# A helical minibinder against a Hymenobacter NTF2 family protein

A phenylalanine stands out from the long N-terminal helix of this target, a nuclear transport factor 2 family protein from Hymenobacter. It is the only aromatic residue in a site that runs from leucines and alanines to charged side chains. All structures and outcomes here are model predictions, plausible but untested by experiment.

Target sequence: MKRTLCLLFFALSCTLAVGQQKAAAKAADSEKTKAALIQLDQDWGAATVRNDLAFVQKLVADDCLFTEADGTVGTKAEMMADMQSGKSKTISNQPTEYNVRLFGPDMAVIRHNITTTGTENGKDASGEFRRMHVLVRRDGRWQVIDSQSVRVGPVSMASKP

Starting binder: SLRKIIIIESILLIILTTLYIEGGGKDEEILMMIITTLTLLIPSVELYRKYPDVDAAEEAEEQ

Co-folded model of the target and the binder:
């Protein structure tokens, strides 16, 4: 009896250990993916400062929509045109507080804070924002399909102009 | 799936602890089995809490 119990426990423990090891490997892969997506977002911010339209063209999906902090919704074509014309200028970006959620191998949500300086329509658009980006992996690369910004700070309904 | 692994590890822990107590708390082999089960259970629970997507991906592959 005791020898049979020890053999059964050993076999079961080996099976459970293999299962746990497979889960740990997938978790490590998940961490690599999250780190790569954070780097991609940081590269996007840097590319925006450089006005690198080729980078943005490749990263942003053709069907992407942008919700601005004022509630307006723009397309990829409109965002690219605003960068090209100088109507939208980003002088500096300092992103912080990243959170990345993975939904299977081909979808992710990035949320972060950012302190930015820049202009929109010649007016100061600097501030602190909380941003959310939805990304999908298409054709072996990550692309942004949706992006939203909310201005952060001591703003209430009573403070609206 | 990690959820199934945790369930099995938890049941195994209950069984081994019951056997250990009923044996008077002296069986070193059963005690080592309890310790081994805990070394599997604790990391399994930590992985399950931190990476819920691991189970979702695995279930999709099994279908």
């Amino acid at each position: 009896m005791k020898r049979t119990l020890c053999l059964l426990f050993f076999a079961l423990s080996c099976t459970l250990a293999v299962g746990q090891q497979k889960a740990a490997a997938k978790a490590a892969d998940s961490e690599k993916t999250k780190a790569a997506l954070i780097q991609l977002d940081q590269d996007w911010g840097a590319a925006t400062v450089r006005n690198d339209l080729a980078f943005v063209q490749k990263l942003v999906a053709d069907d992407c929509l942008f919700t601005e902090a004022d509630g307006t919704v723009g397309t990829k074509a409109e965002m690219m045109a605003d960068m090209q014309s100088g109507k939208s200028k980003t002088i500096s970006n300092q992103p912080t507080e990243y959170n990345v959620r993975l939904f299977g191998p081909d979808m992710a949500v990035i949320r972060h804070n950012i302190t930015t300086t820049g202009t929109e329509n010649g007016k100061d658009a600097s501030g602190e924002f909380r941003r959310m980006h939805v990304l999908v992996r298409r054709d072996g690369r990550w692309q942004v399909i949706d992006s939203q910004s909310v201005r952060v700070g001591p703003v209430s309904m009573a403070s609206k102009p | 799936s990690l959820r199934k692994i945790i369930i099995i590890e938890s049941i195994l822990l209950i069984i081994l602890t019951t056997l250990y107590i009923e044996g008077g708390g002296k069986d070193e082999e059963i005690l080592m089995m309890i310790i081994t089960t805990l070394t599997l259970l604790i990391p399994s629970v930590e992985l399950y809490r931190k990476y819920p997507d691991v189970d979702a991906a695995e279930e999709a592959e099994e279908q």

The binder has three helices and 63 residues. Its Leu12, Leu16, Met33 and Thr36 surround the target's Phe9, its Leu40 and Ser44 meet Gln20 midway along the site, and its Tyr51 and Val54 lie over Ala27. Mutations always refer to the binder. Each mutant is compared with the baseline, the best design up to that point.

## The length of the target helix

The mutant I7K, E9L, D53E ranks better. In binder helix 3, Asp53 only grazes the target's Leu102, whereas the longer Glu53 hydrogen-bonds to Ser30 and forms a salt bridge with Lys34. In helix 1, Leu9 lies against the target's Leu16 as Glu9 did, but without a charge, and position 7 has no steady contact either way. The binder's Glu61 loses its salt bridge to Lys26. The new polar contacts and the better nonpolar match could both contribute, and all three mutations enter the baseline.

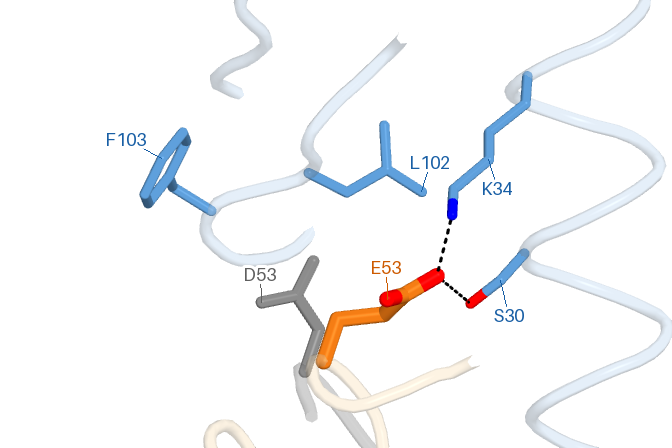
D53E with the target's Ser30, Lys34, Leu102 and Phe103; in close-ups the old side chain is gray, the new one orange and target residues blue. These views use one predicted model apiece and draw its polar contacts as dashes; a bond that most other predictions lack is treated as absent in the text.

L40P is expected to hurt. Leu40, in helix 2, covers the target's Ser13 and Ala17. Proline keeps the backbone hydrogen bond to Gln20 but leans on the target's Leu16 instead, and helix 1 contacts rearrange. Lost packing and proline's strain on a helix are likely causes.

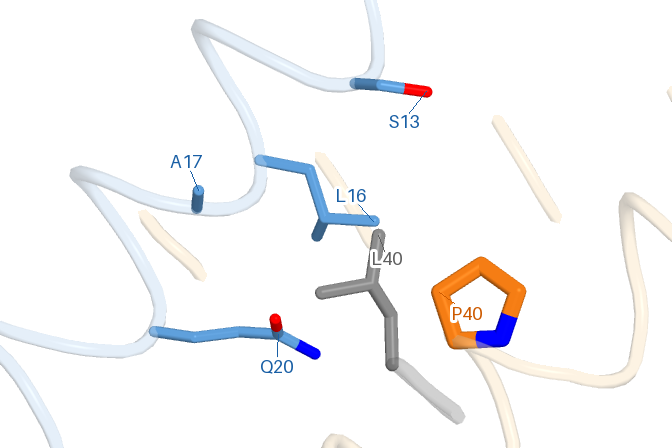
L40P beside the target's Ser13, Leu16, Ala17 and Gln20.

With L12A, M33L and E53A, the mutant ranks far worse, and no reliable binding pose emerges. In the baseline, binder Leu12 and Met33 touch the target's Phe9, while Glu53 holds Ser30 and Lys34. Both ends of the interface are altered at once, so the cause cannot be narrowed down.

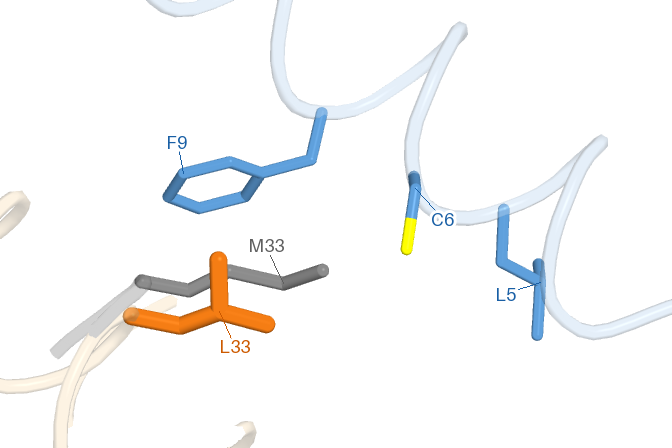
M33L with the target's Leu5, Cys6 and Phe9.

L16H is predicted to destabilize the complex severely. Binder Leu16 rests on the target's Phe9. Histidine reaches Leu5 and Leu8 as well, and hydrogen-bonds to the Leu5 backbone, but the pose shifts and binder Ile5 and Ile8 lose contacts. A polar ring seems poorly suited to this greasy patch, even when it finds a partner.

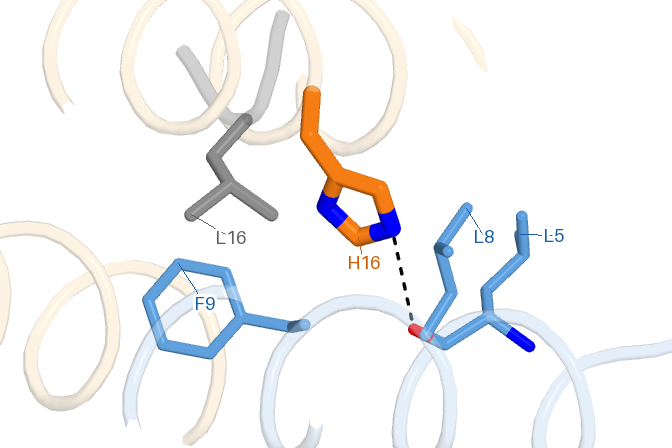
L16H near the target's Leu5, Leu8 and Phe9, with the old binder laid onto the new pose.

D27Y, E29A and Y51F together rank far worse, leaving the binder's placement uncertain. The first two remove acids near the target's Lys2, including the Asp27 salt bridge. The third removes the hydroxyl that bonds to the target's Glu31. Any of these losses could matter.

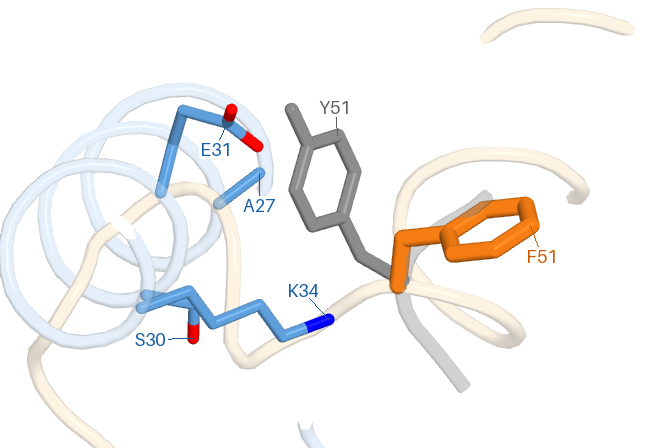
Y51F near the target's Ala27, Ser30, Glu31 and Lys34, with the mutant laid onto the earlier pose.

P43H leaves the ranking about the same. Proline and histidine both merely brush the target's Gln20, so this helix 2 position appears peripheral.

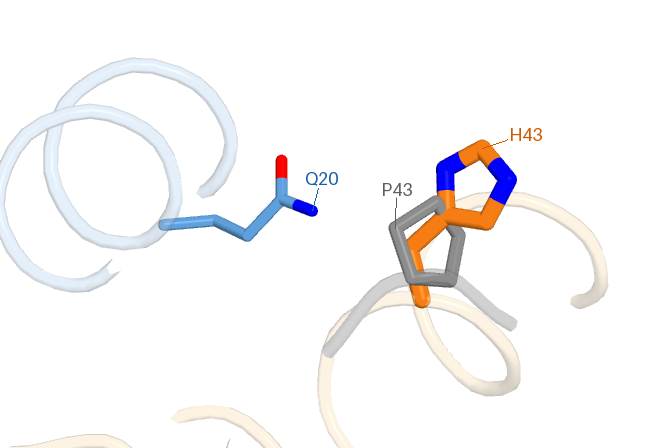
P43H next to the target's Gln20.

## Helix 3 and the neighboring loop

With D55E, the modelled interaction gets stronger. Neither acid touches the target steadily, but elsewhere binder Leu47 gains packing on Ala23, Glu53 on Leu102 and Glu58 on Lys26. Glutamate favors helices more than aspartate does, so it may help helix 3 settle, although the contacts show no direct cause. Glu55 joins the baseline.

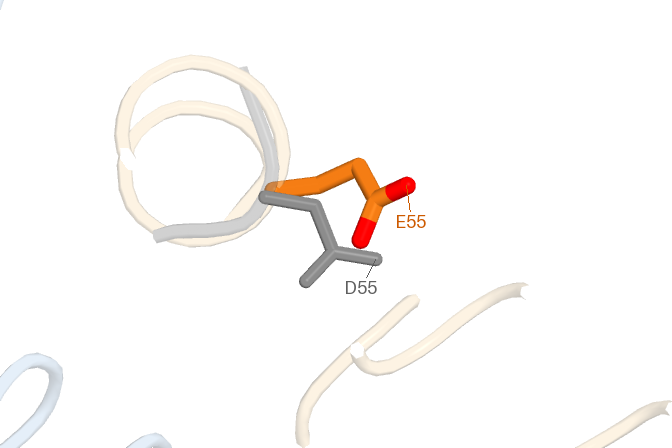
D55E, with no target residue close enough to be drawn.

The combination M33K, V54L, A57I ranks worse. Lys33 keeps the target's Phe9 but gives up Cys6, and it brings a positive charge to the region where the Asp27 salt bridge with the target's Lys2 now disappears. Leu54 loses the contact valine made with Ala23, and Ile57 has no steady partner. Charge at one end and bulk at the other may share the cost.

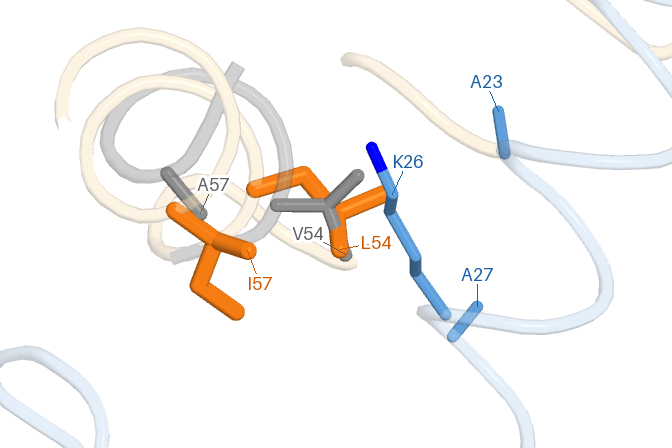
V54L and A57I with the target's Ala23, Lys26 and Ala27.

M33F, L47M and Y51N are expected to hurt greatly. Phe33 keeps methionine's partners, but Met47 loses the target's Ala23. In the loop before helix 3, Asn51 only skims the surface where tyrosine packs on Ala27 and hydrogen-bonds to Glu31. That is the most visible loss, though it is not tested alone here.

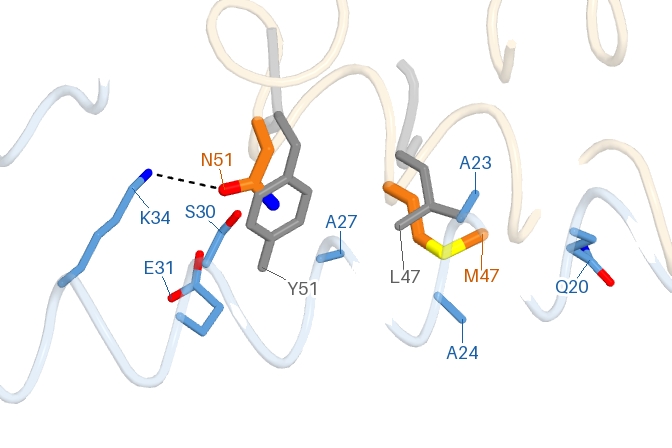
Y51N and L47M along the target helix from Gln20 to Lys34.

Y51W by itself makes the modelled interaction much weaker. Tryptophan still covers the target's Ala27 and Glu31, but the hydrogen bond to Glu31 is gone, and binder Glu53 lets go of Ser30. An aromatic ring is apparently not enough, and tyrosine's size and hydroxyl probably both count.

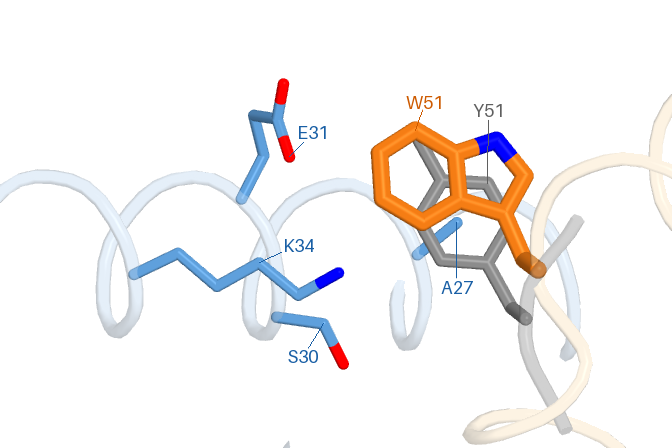
Y51W with the target's Ala27, Ser30, Glu31 and Lys34.

## The middle of the site and its alanines

E29D, L47V and E61W are predicted to destabilize the complex. Asp29 preserves the salt bridge to the target's Lys2. Val47 trades Ala24 for Ala27, and the hydrogen bonds from binder Leu40 and Ser44 to Gln20 vanish. Trp61 finds no partner where Glu61 pairs with Lys22 and Lys26, although Glu58 takes over Lys26. The lost polar contacts offer a plausible explanation.

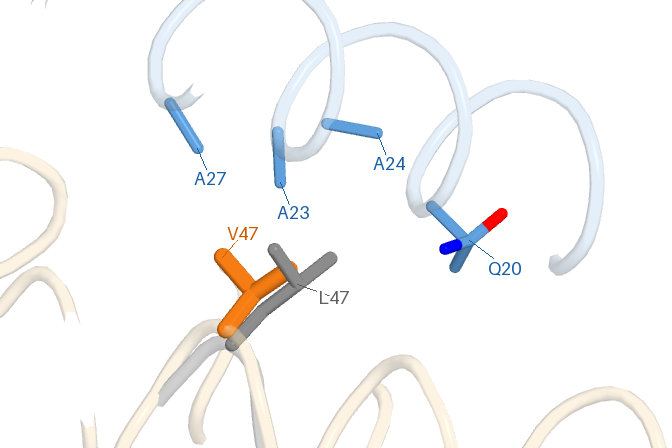
L47V near the target's Gln20, Ala23, Ala24 and Ala27.

L47P ranks far worse, with no convincing pose. Leu47 spans the target's Ala23 and Ala24. Proline has less reach and lacks the backbone NH that a helix needs, so it probably disturbs both the packing and helix 2 itself.

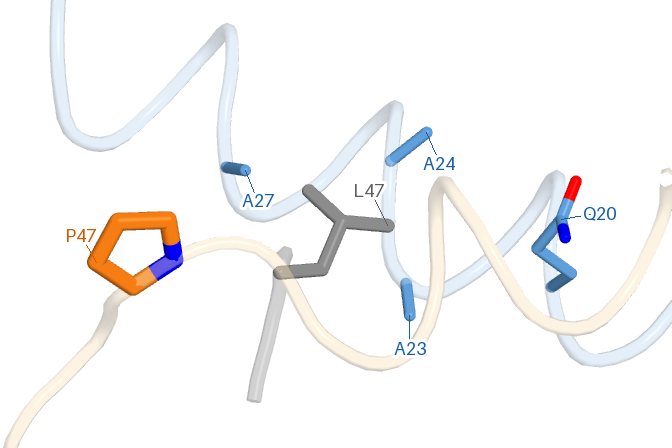
L47P near the target's Gln20, Ala23, Ala24 and Ala27, with the mutant laid onto the earlier pose.

For V54W, the predicted destabilization is large. Tryptophan touches the same target residues as valine: Ala23, Lys26 and Ala27. Binder Tyr51 gains a hydrogen bond to the Ala27 backbone, but those to Gln20 and Ser30 are lost. The large ring likely wedges apart helices that a compact side chain lets sit close.

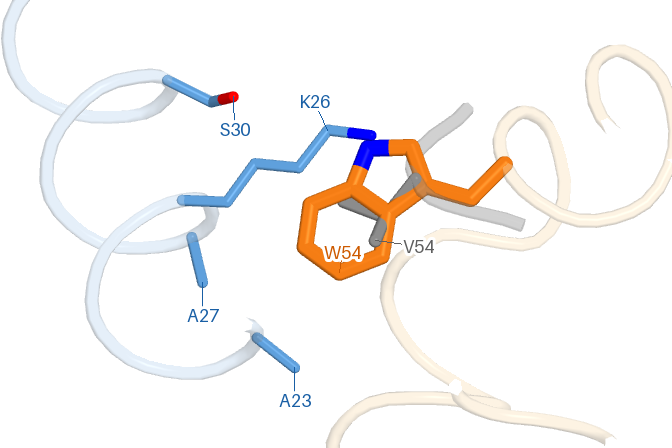
V54W with the target's Ala23, Lys26, Ala27 and Ser30, the old binder laid onto the new pose.

T36Y, T37V and E53H weaken the modelled interaction sharply. Tyr36 adds contact with the target's Ser13, and Val37 now packs on Phe9. His53 retains the Ser30 hydrogen bond but not the Lys34 salt bridge, while binder Leu40 loses Ser13 and Val54 loses both alanines. Crowding in helix 2, the missing charge or both may be responsible.

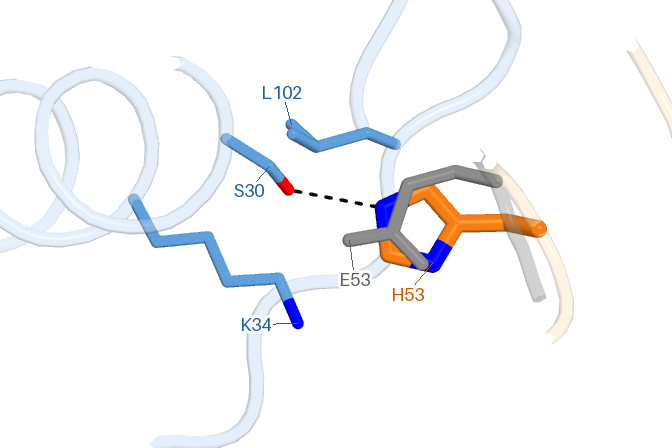
E53H with the target's Ser30, Lys34 and Leu102.

## From Phe9 to Glu31

M33W is expected neither to help nor to hurt. Tryptophan keeps the target's Cys6 and Phe9 and adds Leu5, while binder Leu16 loses Phe9. The position has room for a large nonpolar residue, and the gain and loss may cancel.

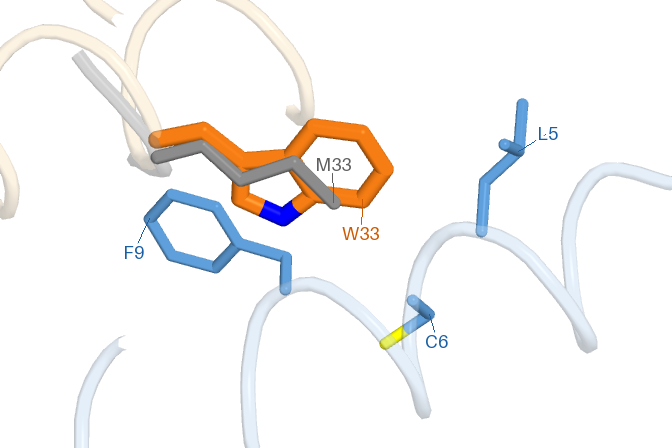
M33W against the target's Leu5, Cys6 and Phe9.

L12I ranks level with the baseline. Isoleucine stays on the target's Phe9 and also touches its Leu12, so either aliphatic shape seems to serve.

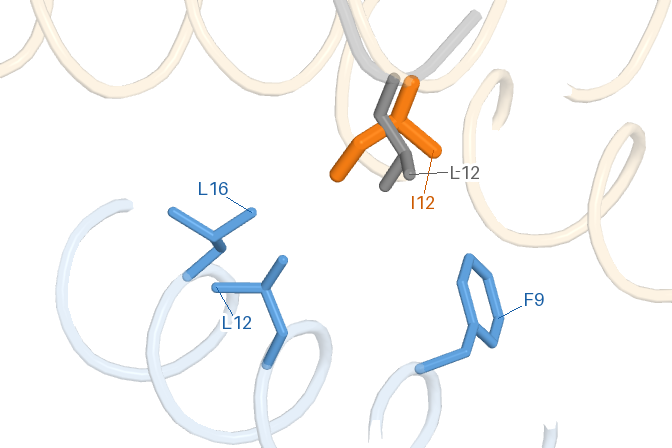
L12I with the target's Phe9, Leu12 and Leu16.

L2W, L47M and Y51G rank far worse, and the model cannot place the binder with confidence. The original residues cover the target's Ala23, Ala24, Ala27 and Glu31. Glycine removes the whole tyrosine side chain and tryptophan may crowd Ala23, but their effects cannot be separated from that of Met47.

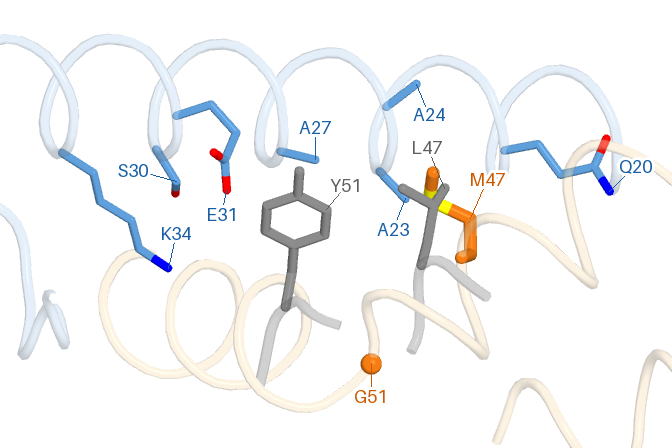
L47M and Y51G along the target helix from Gln20 to Lys34.

S44L is expected to hurt. Binder Ser44 hydrogen-bonds to the target's Gln20, whereas leucine can only lie against it. Binder Ile5 and Ile8 also lose packing, which suggests that a small polar residue suits both the amide and the spacing here.

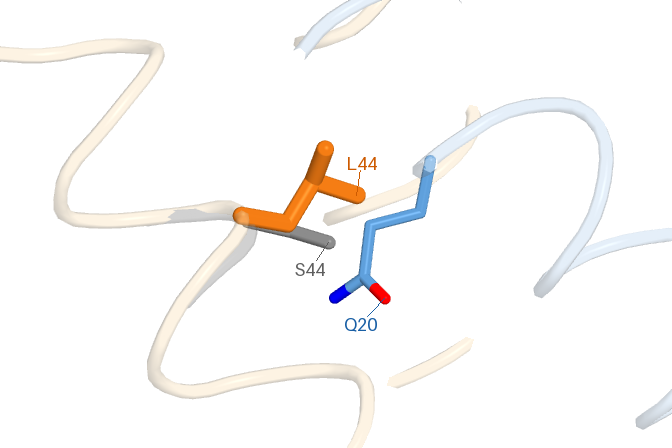
S44L beside the target's Gln20.

## What the target wants

The best design carries I7K, E9L, D53E and D55E. It ranks far better than the start, and its interface is predicted with confidence.

Final binder: SLRKIIKILSILLIILTTLYIEGGGKDEEILMMIITTLTLLIPSVELYRKYPEVEAAEEAEEQ

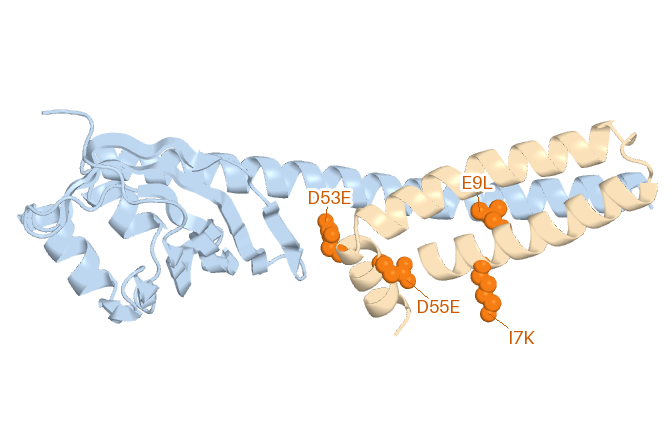
The final complex, with the target pale blue, the binder pale orange and the side chains that differ from the start as orange spheres.

The predictions favor nonpolar side chains around the target's Phe9, Leu12 and Leu16, supplied by binder positions 5, 8, 9, 12, 16 and 33. Position 12 accepts leucine or isoleucine, and position 33 methionine or tryptophan. In the middle, they favor leucines at 40 and 47, a hydrogen-bonding serine at 44 for Gln20, and a compact valine at 54 over the target's alanines.

At the charged end, the favored residues are Tyr51 for the target's Glu31 and Glu53 for Ser30 and Lys34, with Glu55 helping indirectly. Acids at binder positions 27, 29 and 61 complement the target's Lys2, Lys22 and Lys26, though these positions and 53 are changed only in combinations.

The predictions argue against proline at 40 or 47, histidine at 16, leucine at 44 and tryptophan at 51 or 54. Added bulk tends to rank worse when it costs the hydrogen bonds to the target's Gln20, Ser30 or Glu31.